An isoleucine on a helix of fructose-2,6-bisphosphatase from Levilactobacillus brevis marks the spot where both chains of an antibody Fv meet this target. Several glutamines line the same helix, and a nearby strand offers a leucine and a lysine.

The target sequence: MTIFYFVRHGQTWANQQGIKQGILDDEQTRLTEFGQQQTRQLRTHFQPAIDHIICSPLRRAQETARILNDHYQLPIQLDSRLTELGYGQWTGQATQMLMNQFPDDFDDYIQDVALTLTSKKLRVLHQQVQAFLIQMTQKFPNDNLLVVTHGWIIKMAALLVLQGERSTSLLDSANDSVTKIIVDADTLKTYLSYYNQCVSPDFR

The starting Fv: VH: EVQLQQSGTVLARPGTSVKMSCKASGYTFTSYTIHWVKQRPGQGLEWIGSIKPGNGATNYKQKFKGKAKLTAVTSASTAYMEVNSLTNEDSAVYYCTRSWLKGIFFYWGQGTLVTVSA VL: DIQMTQTTSSLSASLGDRVTIGCRASQDINRGVNWYQQKPDGAVRLLIYYASYLQSGVPSRFSGSGSGTHFSLTISNLEQEDIGTYFCHQDDGYVNTFGSGTKLEIK

Predicted complex (target, then binder):
């Protein structure tokens, strides 16, 4: 079986300020000190056996992966399919400012992104995530994968496994949360074991 | 291993119907959609429709609504397709196939040849 | 419905040749094209998914490219076992459509 442990990167300055990050990769999108500490707590309490670490190329994901990797001491492999959903012209802008300036457009944007896998943006993301799942399952049919990535990637992976059509049926995963997906490489039987699991003292 | 085993060749008369089978093994039958595809002699592949065996939900290409009927028997891990009111245009090889999550046909049956002749 | 068009119905080529089979979608499907091979005995298998990803067990001489509305399948160093018919396919979530196929023969 291939086991995927998806981790959403730790809190960034942009998360703290409600700014749309997308593919933006600058000082606002680096981990906060709280984000680093929360990732260290995850490292302490969540230590499954891991064979490979695969990471989004964006620095916030790599920073998170490096903290977790203190336990594993494995090579970190980058995969561009794990890169976050782009926000276009809204990238780097505060959510509150966008809601104030474009109240109708912002509501329509949220509904468009949330409605179906047939929207252009979600179609691209769907193809990207499904291709990642297929290829990793084929390459690593009996391995445990730690996959450090972003909220939309994780939500799309969960929706694909559940055959869900509405992204609003899942809450956004939290920073440093874990989502576990299991795939039988021979049959492609696929399980969502858990979604958006956060650290607790008994988390294993 | 995943296998889709289809029923044998059928010789049929015009105006009758034929029911063919697709027996699945190597996976949980109710978890994945079965699709049916038609290929006339010397022609390309044409999608007929699909069935979700877990709840019996079907989706048909418009031209096959009322012409083809898709069913599944979960206790036998078998999907069925019935084609009614046969004409020469129904002479074809019919395939069943299975996707994984969405949109890609990873597993194919061997095909069932149906010949309609007066 | 999204139409998939393969304008070349048949191709003849020599062993060792490089051949390219085209496919056109009637609207933008991003990378949402898959390629299948049908052997002369009727057996069908997946070759390429999402325009360019090689299915496990398919020789590396097969490759795919394209996005949007124009796609191609390329076979390098053609071998005898590559005889068959090649189909492109898309699934828009409602309807599946195939190209008409391109039959490949060895001279």
């Amino acid at each position: 079986m291939t086991i995927f442990y998806f981790v959403r990167h730790g809190q960034t300055w942009a998360n703290q300020q409600g700014i749309k990050q997308g593919i933006l990769d600058d000082e606002q999108t680096r981990l906060t000190e709280f984000g680093q500490q929360q990732t260290r707590q995850l490292r302490t309490h969540f230590q499954p056996a891991i064979d490979h670490i695969i990471c989004s190329p964006l620095r916030r994901a790599q920073e998170t992966a490096r903290i977790l990797n203190d336990h594993y001491q494995l090579p970190i492999q980058l995969d561009s399919r794990l890169t976050e959903l782009g926000y276009g012209q809204w990238t780097g802008q505060a959510t509150q400012m966008l809601m104030n300036q474009f109240p109708d457009d912002f509501d329509d944007y949220i509904q468009d992104v949330a409605l179906t896998l047939t929207s252009k943006k979600l179609r691209v993301l769907h193809q990207q995530v499904q291709a990642f799942l297929i290829q990793m399952t084929q390459k690593f049919p009996n391995d445990n994968l730690l996959v450090v990535t972003h909220g939309w990637i994780i939500k799309m992976a969960a929706l694909l496994v559940l055959q869900g059509e509405r992204s609003t049926s899942l809450l956004d995963s939290a920073n440093d949360s874990v989502t576990k997906i299991i795939v039988d490489a021979d049959t492609l039987k696929t399980y969502l074991s858990y979604y958006n699991q956060c650290v607790s003292p008994d988390f294993r | 291993e995943v296998q889709l085993q289809q029923s044998g060749t059928v010789l049929a008369r015009p105006g009758t119907s034929v029911k063919m089978s697709c027996k699945a093994s190597g996976y949980t039958f109710t978890s994945y959609t079965i699709h049916w595809v038609k290929q006339r002699p010397g022609q390309g592949l044409e999608w007929i429709g699909s069935i979700k065996p877990g709840n019996g939900a079907t989706n048909y290409k418009q031209k096959f609504k009322g012409k083809a009927k898709l069913t599944a028997v979960t206790s036998a891990s078998t999907a069925y397709m019935e084609v009614n009111s046969l004409t020469n245009e129904d002479s074809a090889v019919y395939y069943c196939t299975r996707s994984w999550l969405k949109g890609i046909f990873f597993y194919w049956g061997q095909g069932t040849l149906v010949t309609v002749s007066a | 419905d999204i139409q998939m068009t393969q304008t070349t119905s048949s191709l003849s080529a020599s062993l060792g040749d490089r051949v390219t089979i085209g496919c056109r979608a009637s609207q933008d499907i991003n990378r949402g094209v898959n390629w299948y091979q049908q052997k002369p005995d009727g057996a069908v298998r997946l070759l390429i998914y999402y325009a360019s990803y090689l299915q496990s067990g398919v020789p590396s001489r097969f490759s795919g490219s394209g996005s949007g509305t124009h796609f191609s399948l390329t076979i390098s160093n053609l071998e005898q076992e590559d005889i068959g018919t090649y189909f492109c396919h898309q699934d828009d979530g409602y309807v599946n459509t195939f190209g008409s196929g391109t039959k490949l023969e060895i001279k």

Nothing here is measured at the bench: every structure and binding effect is a computed prediction. Binder residues carry HC for the heavy chain or LC for the light chain, and numbering is sequential along each chain, with no antibody scheme applied. Our isoleucine is target I134, and the starting Fv is our first running best.

Can you tell whether LC Y49M + LC Y53K damages the interface?

Prediction: Yes, binding likely suffers badly. LC Y49, in the framework, rests against target I134, while LC Y53 in CDR-L2 lies against target R81 and A131. With both replaced, the candidate cannot be placed reliably on the target. Flexible chains may be poor substitutes for flat rings, and lysine may be repelled by the arginine, but we cannot divide the blame.

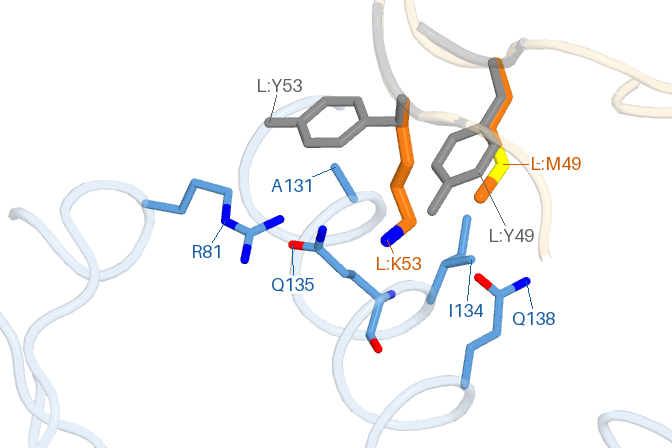
LC Y49M + LC Y53K is laid onto the earlier pose, with old side chains in gray, new ones in orange, and target R81, A131 and I134 among those in blue. These views use one predicted model apiece and draw its polar contacts as dashes; the description keeps to bonds found in a majority of the models.

What verdict describes the binding consequence of HC K102Y + HC I104N?

Prediction: Decline, and a steep one. In CDR-H3, HC K102 leans on target H126 and hydrogen-bonds through its backbone to target Q130, while HC I104 only grazes target Q130 and I134. No dependable pose emerges for the candidate. A rigid ring may not fit where lysine does, or asparagine may unsettle the loop.

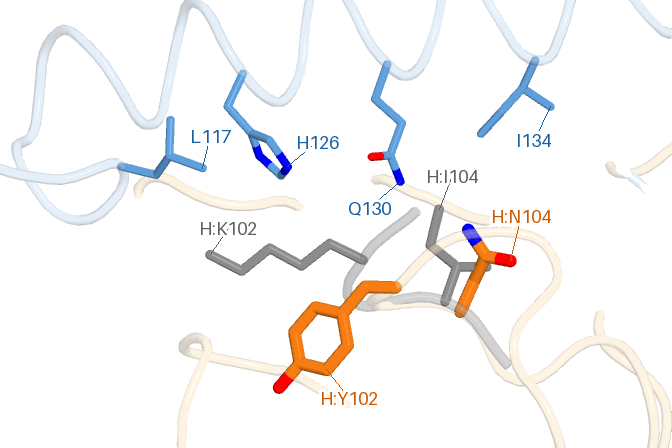
HC K102Y + HC I104N is overlaid on the earlier pose beside target L117, H126, Q130 and I134.

What would you predict for target engagement with HC F106A?

Prediction: Probably much weaker engagement. This CDR-H3 phenylalanine covers target I134 and L188, bridging helix and strand. With alanine, the model finds no convincing arrangement, presumably because a methyl group leaves that hydrophobic patch uncovered.

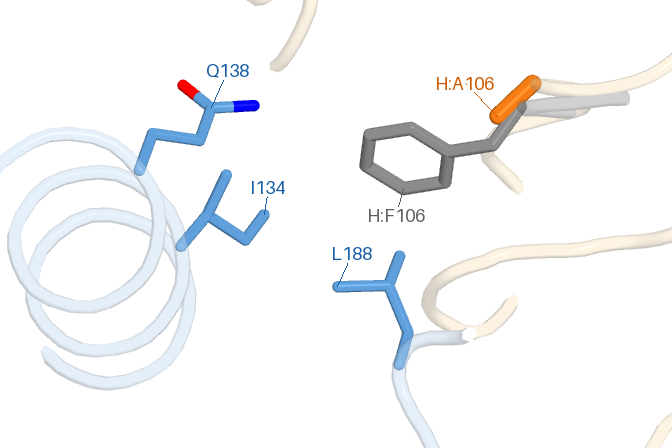
HC F106A is shown on the earlier pose with target I134, Q138 and L188.

Does HC S31D harm the interface?

Prediction: No, it likely benefits binding. The serine in CDR-H1 merely brushes target Q163. Aspartate forms a salt bridge with target K189, and its backbone hydrogen-bonds to target Q163, although HC Y32 loses its bond to the backbone of target K189. Pairing opposite charges seems to outweigh that loss. HC S31D joins the running best.

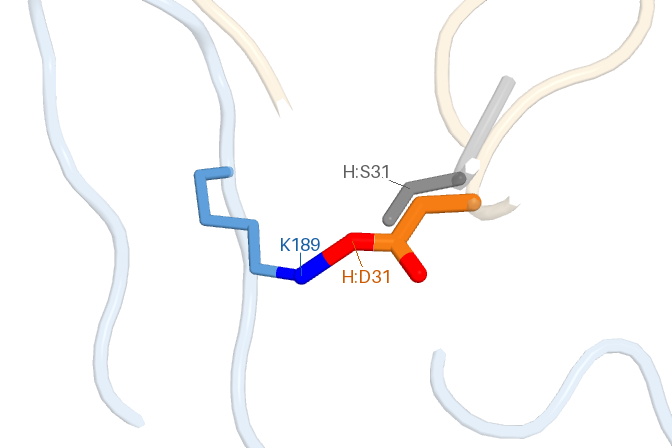
HC S31D appears beside target K189.

What does LC G32Y do to binding?

Prediction: Decline, by a wide margin. This CDR-L1 glycine scarcely meets target Q127, yet the tyrosine version has no trustworthy pose. Its neighbors LC I29, N30 and R31 all hydrogen-bond to that glutamine, so a bulky ring may crowd a closely fitted loop.

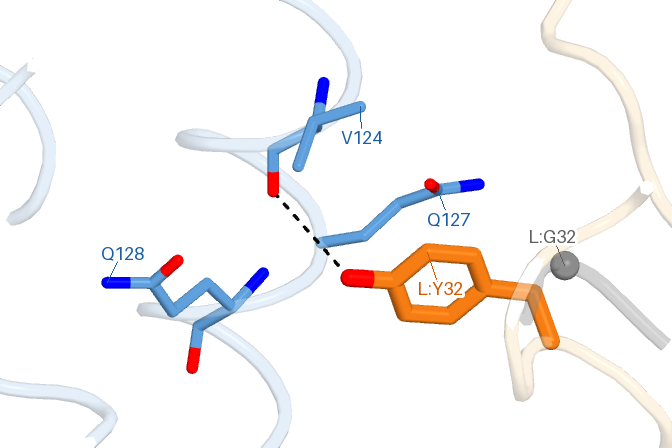
LC G32Y is drawn with target V124, Q127 and Q128.

How should engagement respond to HC K102R + LC N96T?

Prediction: Probably stronger engagement. In the running best, HC K102 lies against target L117 and H126, with its backbone bonded to target Q130. Arginine keeps all this and adds hydrogen bonds to target H126 and the backbone of target L117, as its broad, donor-rich guanidinium group is well equipped to do. LC position 96, in CDR-L3, has no lasting target contact before or after. Arginine is thus the more plausible cause, though neither mutation is tested alone. Both are carried forward alongside HC S31D.

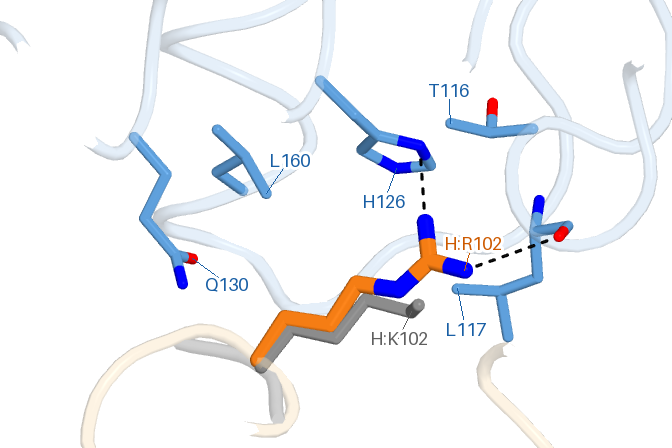
HC K102R is seen among target T116, L117, H126, Q130 and L160.

Would you say that HC L101V + LC Y94F damages the interface?

Prediction: Yes, binding likely suffers greatly. HC L101 in CDR-H3 touches target Q130 and L160, whereas the shorter valine reaches only the latter. Next door, HC W100 loses its contact with target V183 and its hydrogen bond to target T190, resting instead against target Q130 and T190. The backbone of LC D28 also releases target R123, while LC Y49 gains a bond to target Q138. In CDR-L3, LC F94 retains the tyrosine's contacts with target L117 and T118, so suspicion falls on the valine, without proof.

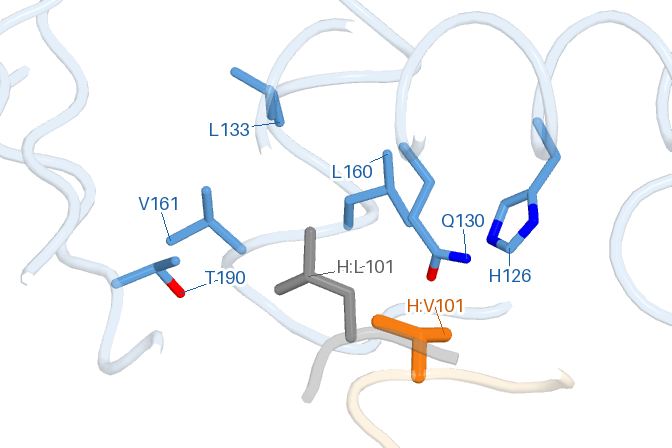
HC L101V is shown with target residues including Q130, L133, L160 and T190.

Which verdict fits the binding effect of HC W100I + HC I104Y?

Prediction: Decline, a large one. HC W100 spreads across target L133, I134, V183 and L188, and hydrogen-bonds to target T190 and the backbone of target L188. Isoleucine keeps only the packing with target I134 and L188, and HC L101 slips off target L160. HC Y104 does settle against target Q130 and I134, but the pair still fares poorly. A reasonable reading is that this hollow suits an indole, which combines a wide nonpolar face with a hydrogen-bond donor.

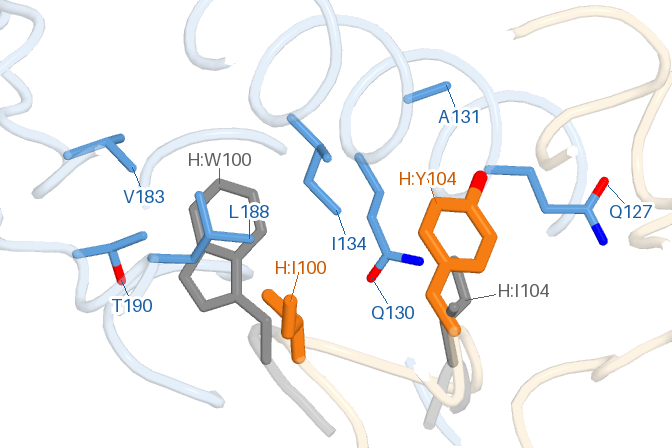
HC W100I + HC I104Y is pictured with target residues including Q130, I134, V183, L188 and T190.

What do you expect of engagement after LC Y49Q + LC Y53T?

Prediction: Probably far weaker engagement. LC Y49 sits on target I134, and LC Y53 now spans target R81, A131 and Q135 while hydrogen-bonding to the arginine. The polar replacements yield no reliable pose. Together with the methionine and lysine candidate, this suggests that at least one ring is needed to cover the helix, though we cannot say which.

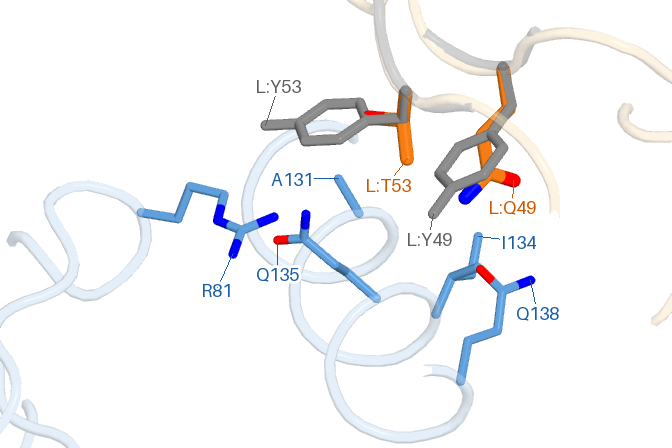
LC Y49Q + LC Y53T is superimposed on the earlier pose near target R81, A131, I134 and Q135.

Is HC D31N + HC F106D harmful to the interface?

Prediction: Yes, binding likely suffers severely. Asparagine removes the charge that pairs with target K189, and aspartate puts a charge where phenylalanine covers target I134 and L188. The model cannot settle on a complex. Burying a carboxylate against nonpolar side chains is generally costly, but either mutation could contribute.

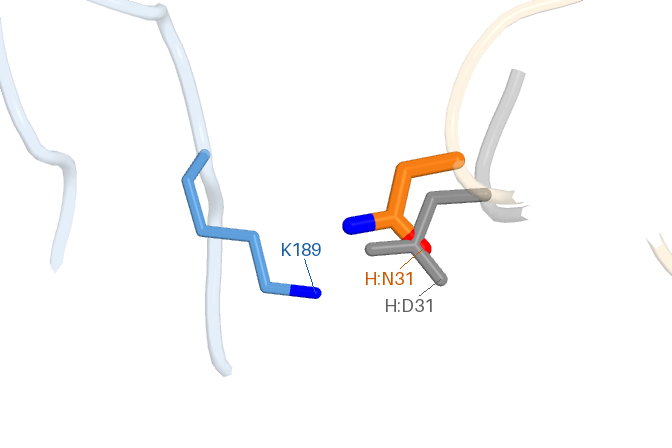
HC D31N is laid onto the earlier pose next to target K189.

Can you sum up the binding consequence of LC I29L?

Prediction: Decline, and a sharp one. LC I29 in CDR-L1 bonds to target Q127 through its backbone, which leucine could in principle do too. Yet no credible pose is found. Perhaps the branching of isoleucine helps shape the loop that presents this backbone.

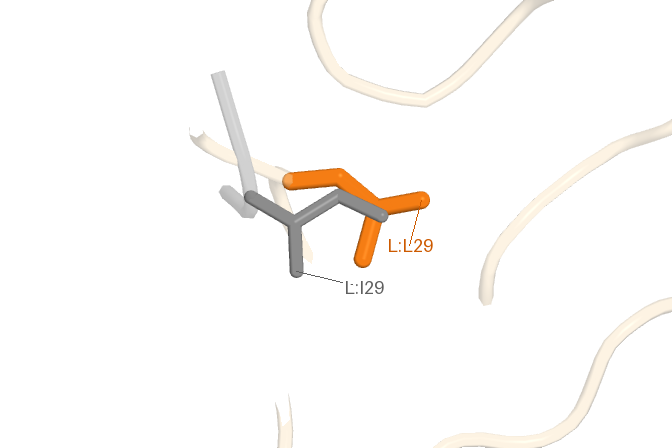
LC I29L is shown with no target residue near enough to draw.

Where does HC G54A leave target engagement?

Prediction: Probably much weaker. Neither glycine nor alanine at this CDR-H2 position makes persistent contact with the target, so the contacts do not explain the result. The loop may need a backbone conformation that favors glycine, but that is conjecture.

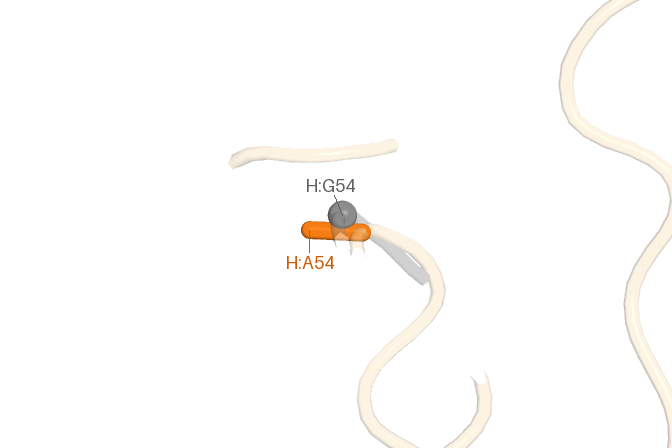
HC G54A appears without any target residue in drawing range.

Could you tell me whether HC F29S + HC R102S hurts the interface?

Prediction: Yes, binding likely suffers a great deal. HC S102 gives up the arginine's packing and hydrogen bonds at target L117 and H126, and hardly reaches target Q130. In CDR-H1, HC F29 has no stable target contact; the serine replacing it touches target K189, but the HC D31 salt bridge disappears. HC F106 also loses target L188, and LC N30 its bond to target Q127. Both mutated loops appear disturbed, so the cost may be shared.

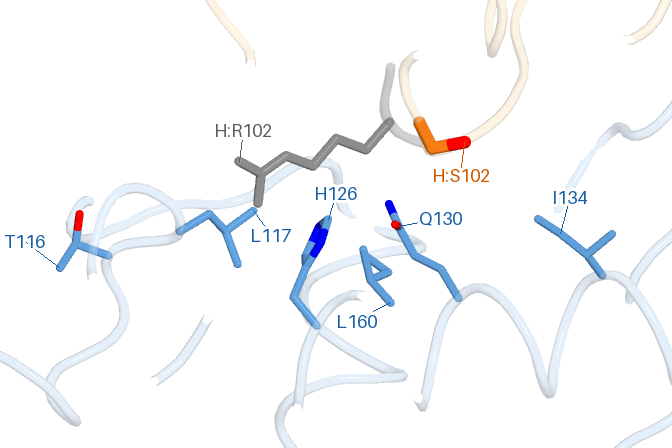
HC R102S is drawn with target residues including L117, H126 and Q130.

Given just one word, how would you describe the effect of HC F106L on binding?

Prediction: Decline, a major one. Leucine is hydrophobic, yet it loses target I134 and only skims target L188. Farther away, LC I29, N30 and R31 lose their hydrogen bonds to target Q127, and gains such as a bond from LC Y49 to target Q138 do not appear to compensate. Since alanine alone also fares badly, we can infer that this position needs the ring's reach and shape as well as its nonpolar character.

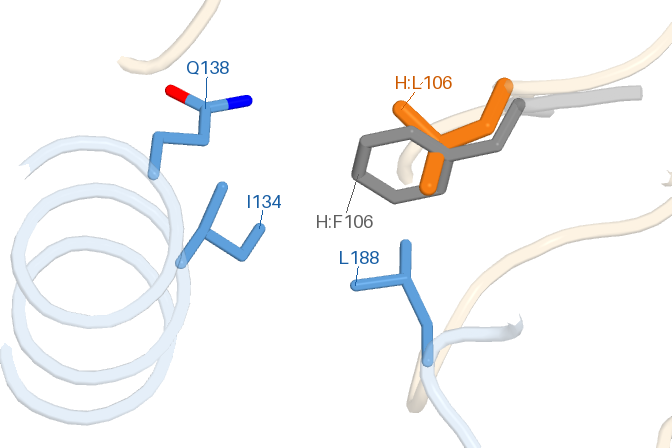
HC F106L is seen beside target I134, Q138 and L188.

What is your forecast for engagement with HC L101Q + HC R102S?

Prediction: Probably far weaker engagement. Glutamine brings a polar amide to where leucine meets target Q130 and L160, while serine lacks the arginine's reach toward target L117 and H126. There is no dependable pose to inspect. The outcome fits the earlier losses at these positions, although those also involve paired mutations.

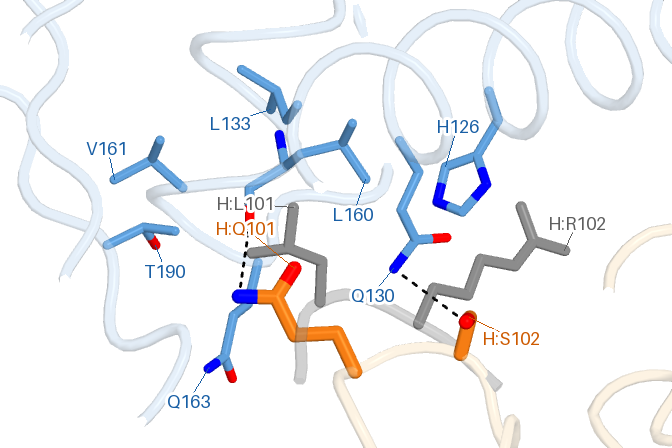
HC L101Q + HC R102S is overlaid on the earlier pose near target H126, Q130, L133 and L160.

The best design overall is therefore HC S31D + HC K102R + LC N96T. It is predicted to bind better than the starting Fv, with moderate confidence in the modelled interface.

Its sequence: VH: EVQLQQSGTVLARPGTSVKMSCKASGYTFTDYTIHWVKQRPGQGLEWIGSIKPGNGATNYKQKFKGKAKLTAVTSASTAYMEVNSLTNEDSAVYYCTRSWLRGIFFYWGQGTLVTVSA VL: DIQMTQTTSSLSASLGDRVTIGCRASQDINRGVNWYQQKPDGAVRLLIYYASYLQSGVPSRFSGSGSGTHFSLTISNLEQEDIGTYFCHQDDGYVTTFGSGTKLEIK

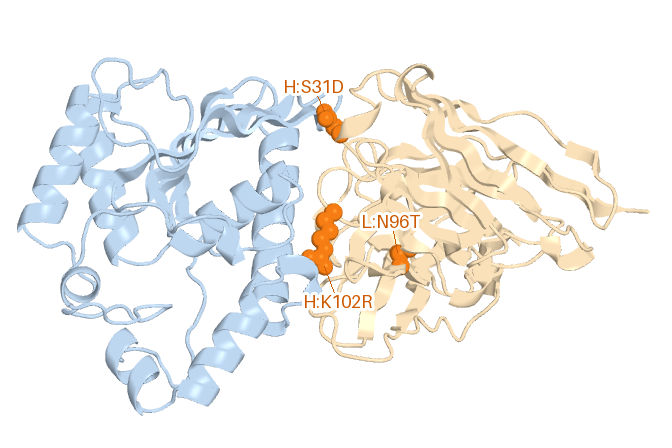
The final complex shows the target in pale blue and the binder in pale orange, with HC S31D, HC K102R and LC N96T as orange spheres.

So what does this target want from a binder? The predictions favor aromatic cover over target I134 and L188, supplied by HC W100 and HC F106, with HC L101 reaching target L160 and the rings of LC Y49 and LC Y53 along the helix. Of these, only HC F106 is tested in isolation. Around that core they favor matched polar groups: an acid at HC 31 for target K189, an arginine at HC 102 for target L117 and H126 (tested together with LC T96), and a CDR-L1 backbone positioned to bond with target Q127.

They argue against smaller or more polar side chains in the core, against bulk at LC G32, and against assuming that a modest swap is safe. Keep LC I29 and HC G54, where even small changes carry a large predicted cost.